The target is a DUF47 family protein from Solirubrobacterales.

Target sequence: MTNERTQAYGRVVQTLDEIGATKLLPAEQARIRDAADILIFASDLDEVREALRDMGDLAEHLLASGRWLEERVDKLAADLLACGPTAVPAAA

Starting nanobody, numbered sequentially along the chain: QLQLVESGGGLVQAGGSMRLSCAASGTIAFLVVGWHRQAPGKQRELVARIEFGVTDYDDSVKGRFTISRDNTKNTVYLQMNSLKVEDTAVYYCAASKDLRRAYSPEDYQYWGQGTQVTVSS

Here is the predicted structure of the unmutated complex.
């Protein structure tokens, strides 16, 4: 686990602390936290894919409903992506 | 709607290098991004894909091409080294919501306009 991944995880937690209660439903906050936890501790590609799919669904919902602007979604997305490993060996 | 715009194509000598860029108008972090190419008279084919941090390449370009992502700019790159005349094609950036499949053009929902890469001997 790199310093960059740990810092990214911290930014996700900070976002939830700062805007979670006012800009997200409790279930949405939990989904974001669960995704960050999966990404920072991921041991295989299948775990990463499920978390990314769920976050894609959430991001699309937040944008389409007008609840979040694209800038906020982009920041969260970048932080979540940075939580995970940058390279995972291809399956043999 | 998500828009993808390719840049960086042009004319290059065989053995040379070139970097293509794909700028997205919104977040692509949760999508598979793939570079495809279509040579004259051939079908469009996947060249390289990136899902999260995991990359995969067509055998014809392994070791020569590298796909990468800039997490801060919604931009994906294709670094092409040791270029061959056979690499001459229109290159397309594409993105897919299908994280488990995205291995053929039919699996991609968002497409750029394409950029020409011409490798001369």

All structures and binding effects described here are predicted by computation, and none has been measured in a laboratory.

The first candidate, G26→S/L99→D, likely binds neither more tightly nor more loosely than the starting nanobody, which remains the working design. Position 26 in CDR1 only grazes target E70 with either residue. In CDR3, leucine 99 lies against target R49, L52 and R53, with a backbone hydrogen bond to R49. Aspartate exchanges these contacts for a salt bridge to R53, which may offset their loss.

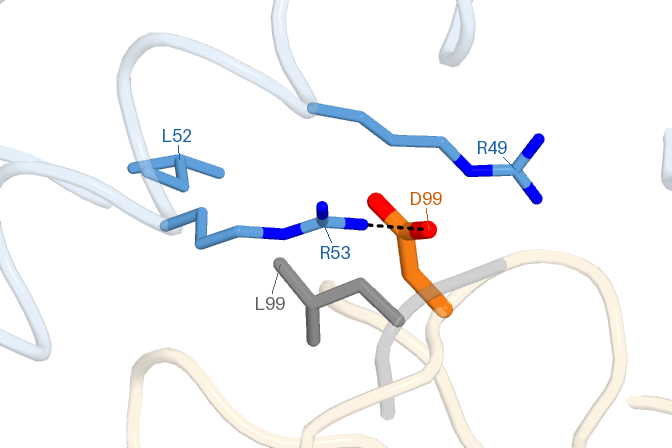
L99→D beside target R49, L52 and R53, with the old side chain gray, the new one orange and the target residues blue. Each close-up shows one of several predicted models, with close polar atoms joined by dashes; the text counts only contacts that most of the models share.

G53→K probably gives a better binder and enters the working design. Glycine at this CDR2 position hardly reaches target T86. Lysine rests against it and hydrogen-bonds to the backbone of target G84 and P85, suggesting that this loop offers partners to a side chain long enough to reach them.

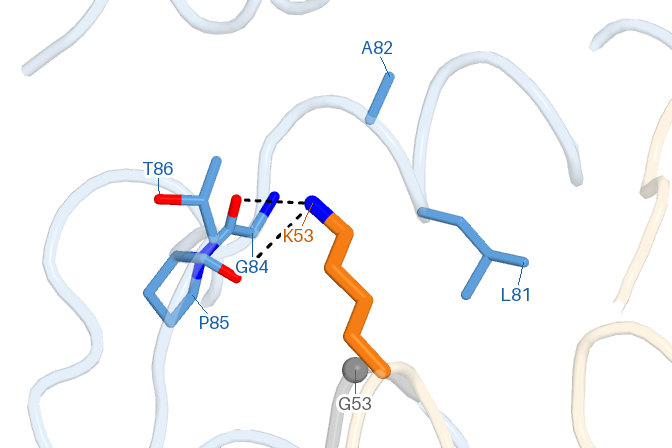
G53→K with target L81, A82 and G84 to T86.

Binding is next evaluated for F30→I, which is predicted to hurt it severely. The CDR1 phenylalanine sits against the target's helical residues L52, M55, G56 and A77. The isoleucine variant cannot be placed reliably on the target, so its contacts are unknown, although a shorter, branched side chain may be a poor substitute for the flat ring.

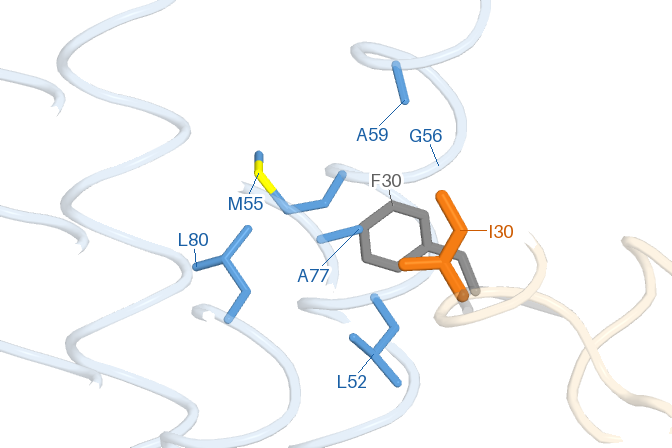
F30→I with target L52, M55, G56, A59, A77 and L80.

Once F52→Y/K53→Y is introduced, the modelled binding tightens, and both mutations are kept. Tyrosine 52 retains the phenylalanine's contacts with target V48, L52, L81, G84, P85 and V88, adding L45 and a hydrogen bond to the P85 backbone. Tyrosine 53 stays against target T86 but gives up the lysine's hydrogen bonds. A ring bearing a hydroxyl seems suited to the hydrophobic side chains and exposed backbone around position 52, but neither mutation can be credited separately.

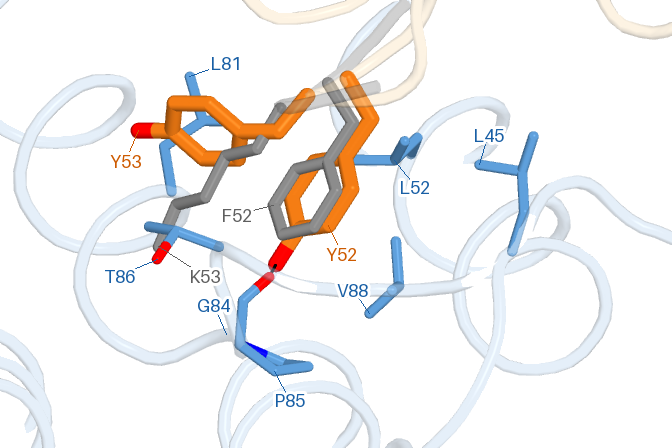
F52→Y/K53→Y with target L45, L52, L81, G84 to T86 and V88.

A29→M likely leaves binding about as tight as in the working design, and is not retained. Alanine in CDR1 contacts target L81, while methionine also reaches A77 and A78. Covering more of this helix brings no evident benefit here.

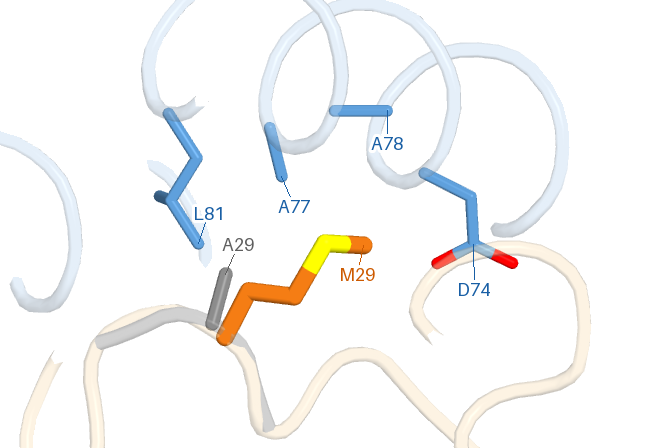
A29→M beside target D74, A77, A78 and L81.

R100→G probably yields a far better binder and is carried forward. The CDR3 arginine forms a salt bridge with target D46, but also lies against target R49, bringing two positive charges together. Glycine loses the bridge and only brushes R49. Relief of repulsion plausibly outweighs the lost ion pair, though greater backbone freedom could also contribute.

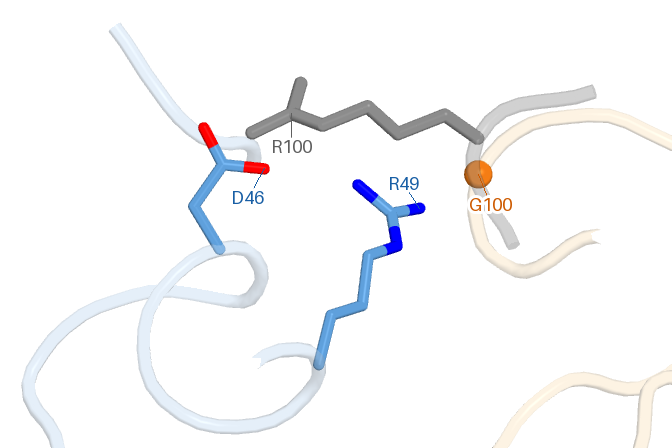
R100→G beside target D46 and R49.

Evaluation of F30→W predicts neither help nor harm to binding, so phenylalanine stays. Tryptophan keeps the contacts with target L52, M55, G56, A59 and A77 and extends to V73, while binder Y53 loses a hydrogen bond to the target L81 backbone. The site appears to accommodate a larger aromatic group without rewarding it.

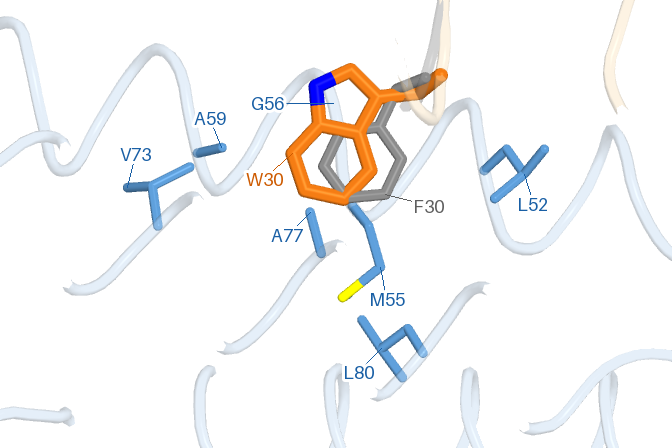
F30→W among target L52, M55, G56, A59, V73, A77 and L80.

With Y52→H/L99→Y in place, the nanobody is expected to bind far more weakly, and its pose shifts. Histidine 52 keeps only target L52 from the tyrosine's broad footprint and loses the hydrogen bond to P85. Tyrosine 99 meets target R49, L52 and R53, as leucine does. The contacts point toward the smaller, more polar ring at position 52, although the paired change leaves the cause open.

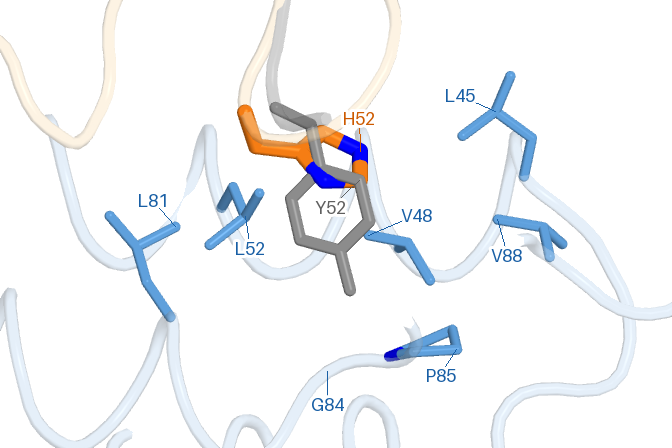
Y52→H with target L45, V48, L52, L81, G84, P85 and V88.

A29→W likely makes a looser binder than the working design. Alanine now only skims target L52, A77 and L81, whereas tryptophan presses against A77 and L81. Binder Y53 loses its hydrogen bond to target L81, but the same loss is tolerated with F30→W. The bulky indole may simply fit this helix face awkwardly.

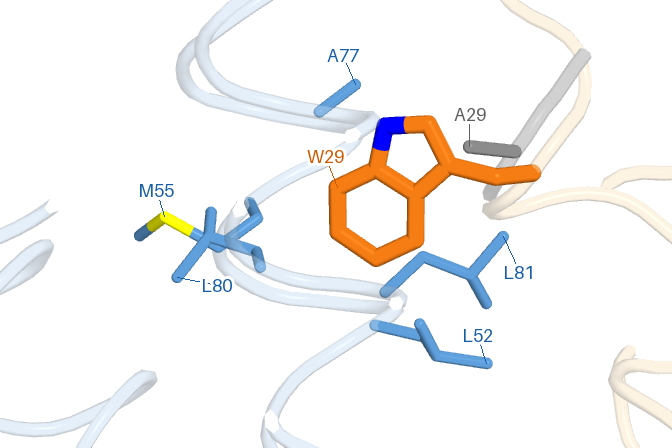
A29→W beside target L52, M55, A77, L80 and L81.

The Y52→M/K97→N candidate is probably a much worse binder. Methionine 52 touches target V48 and L52 but loses the tyrosine's other partners, including the loop. In CDR3, asparagine 97 cannot replace the lysine's salt bridge to target E60 and makes only glancing contact with R53. Hydrogen bonds from binder T27 and N74 to target E70 and D74, respectively, also disappear. Either mutation, or both, could be responsible.

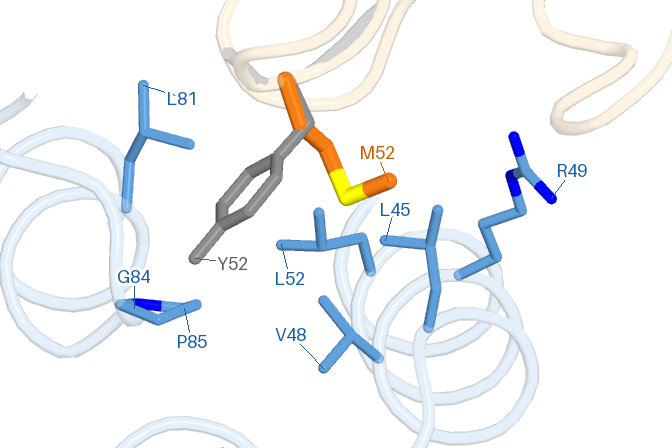
Y52→M with target L45, V48, R49, L52, L81, G84 and P85.

When A29→F is evaluated, computed binding is essentially unchanged, and alanine remains. The ring replaces alanine's marginal contacts with packing against target A77, A78 and L81. Binder T27 also gains contact with target A77, and binder F30 with target L80. The contacts do not explain why these additions bring no advantage.

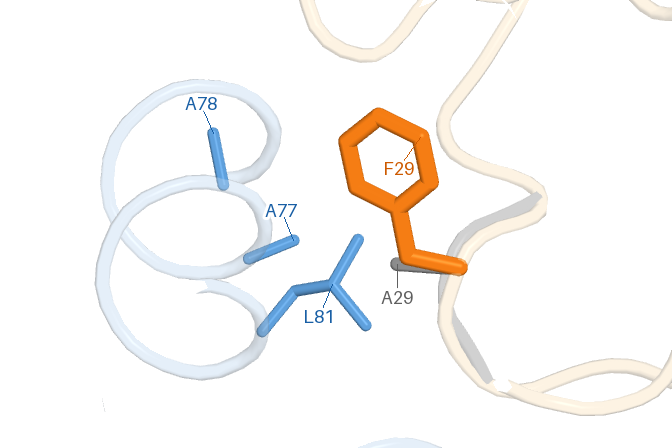
A29→F beside target A77, A78 and L81.

Introducing Y53→A/L99→Y greatly weakens predicted binding. Tyrosine 53 lies against target L81 and T86 and hydrogen-bonds to the L81 backbone, whereas alanine scarcely reaches P85 and T86. At position 99, tyrosine keeps target R53 but loses the leucine's contacts with R49 and L52. Both CDR2 and CDR3 thus give up packing, and the penalty cannot be divided between them.

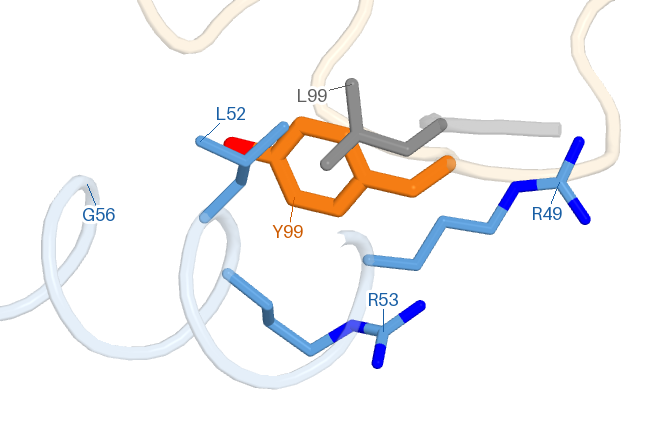
L99→Y beside target R49, L52, R53 and G56.

Y52→T likely makes the nanobody a far looser binder than the working design. Threonine retains only target L52 and has no hydrogen bond to P85. Binder Y53 leaves target T86 and picks up V48, G84 and V88, apparently without making good the loss. This single mutation supports the inference that position 52 needs a side chain able to span the target's helices and loop.

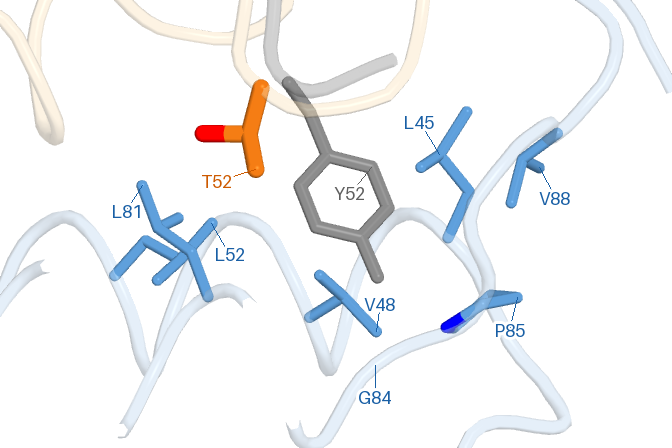
Y52→T with target L45, V48, L52, L81, G84, P85 and V88.

Y53→W probably produces a worse binder. Tryptophan still rests on target T86, but loses both the packing against L81 and the hydrogen bond to its backbone. The larger ring system, which lacks tyrosine's hydroxyl, seems less able to engage the helix end and the loop together.

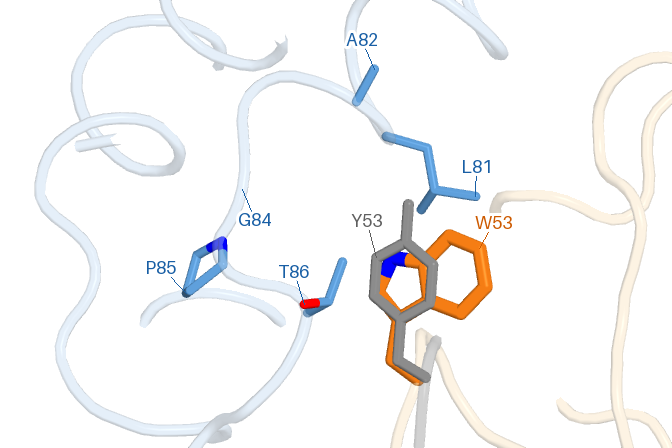
Y53→W with target L81, A82 and G84 to T86.

Binding is evaluated for F30→L, which is predicted to impair it. Leucine keeps target M55 and A77 but loses the phenylalanine's contacts with L52, G56 and A59. Taken with the isoleucine and tryptophan variants, this suggests that hydrophobicity alone is insufficient. The small glycine and alanine residues of the target may leave a hollow best covered by an aromatic ring.

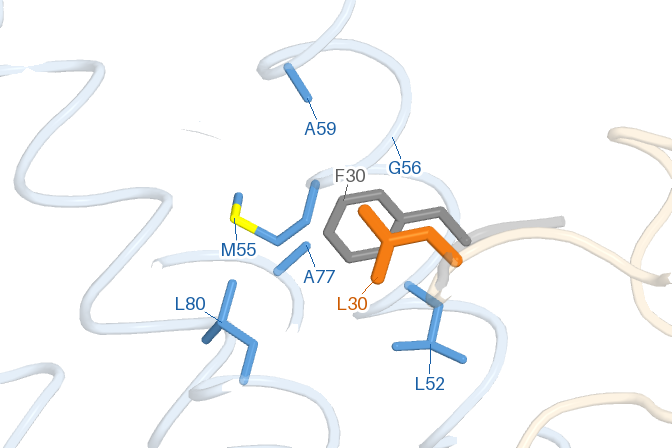
F30→L among target L52, M55, G56, A59, A77 and L80.

Once T27→S is made, the modelled binding becomes weaker. Both CDR1 residues form backbone hydrogen bonds with target E70 and D74, so the contacts do not account for the difference. Threonine's extra methyl group might help shape the binder's loop, but this is conjecture.

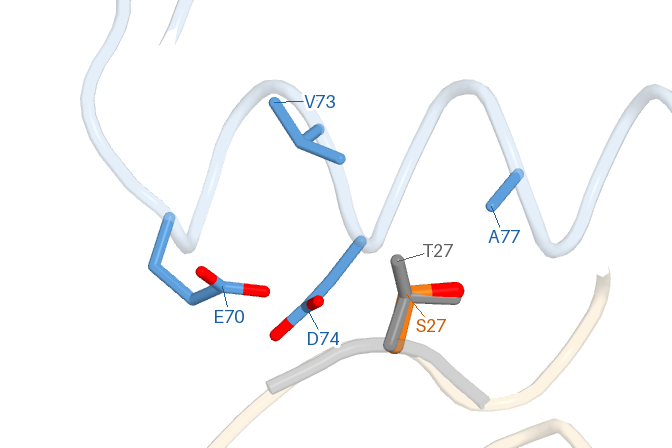
T27→S beside target E70, V73, D74 and A77.

A29→I likely makes a tighter binder than the working design, and is adopted. Where alanine makes only light contact, isoleucine settles against target A77, A78 and L81, while binder T27 gains target A77 and binder F30 gains target L80. Phenylalanine at position 29 gives the same contacts without a benefit, so the advantage may lie in how the compact, branched side chain fits the helix.

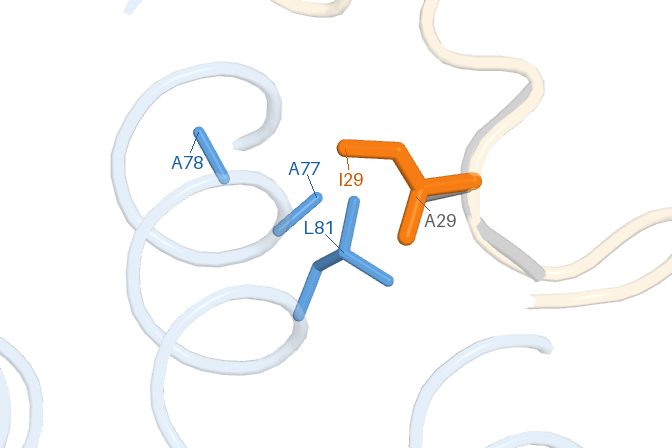
A29→I beside target A77, A78 and L81.

The best design of the series carries A29→I/F52→Y/G53→Y/R100→G and is predicted to bind far better than the starting nanobody.

Its sequence is: QLQLVESGGGLVQAGGSMRLSCAASGTIIFLVVGWHRQAPGKQRELVARIEYYVTDYDDSVKGRFTISRDNTKNTVYLQMNSLKVEDTAVYYCAASKDLGRAYSPEDYQYWGQGTQVTVSS

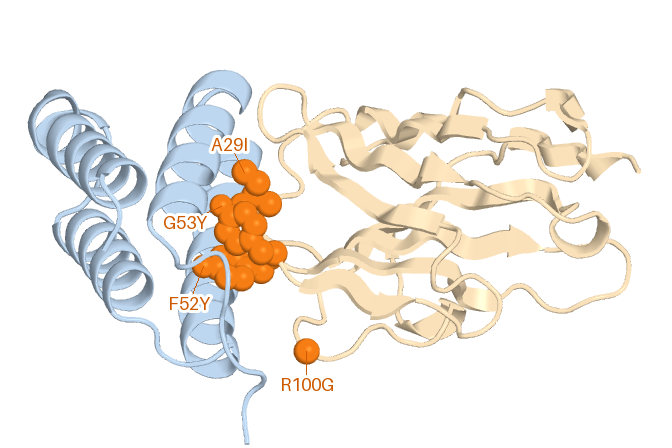
The final complex, with the target pale blue, the binder pale orange and the side chains that differ from the start shown as orange spheres.

Against this target, the predictions favor an interface built around two aromatic binder residues. Position 30 needs phenylalanine or tryptophan over the helical patch around target M55, G56 and A77. Position 52 is best served by tyrosine, which spans hydrophobic residues of the target's helices and loop and hydrogen-bonds to the P85 backbone. Beside these, the favored residues are tyrosine at 53 against target L81 and T86, isoleucine at 29 and threonine at 27. The best design also keeps salt bridges from binder E51 to target R49 and from binder K97 to target E60, along with the packing of binder L99, although no candidate isolates their contributions.

The predictions argue against arginine at position 100, close to target R49, where glycine does much better. They also disfavor leucine or isoleucine at 30, threonine at 52, serine at 27 and tryptophan at 29 or 53. Histidine or methionine at 52, alanine at 53, asparagine at 97 and tyrosine at 99 are suspect, but only on the evidence of paired mutations. Added bulk alone is no reliable route to tighter predicted binding, which appears to depend on matching side-chain shape and charge to each patch.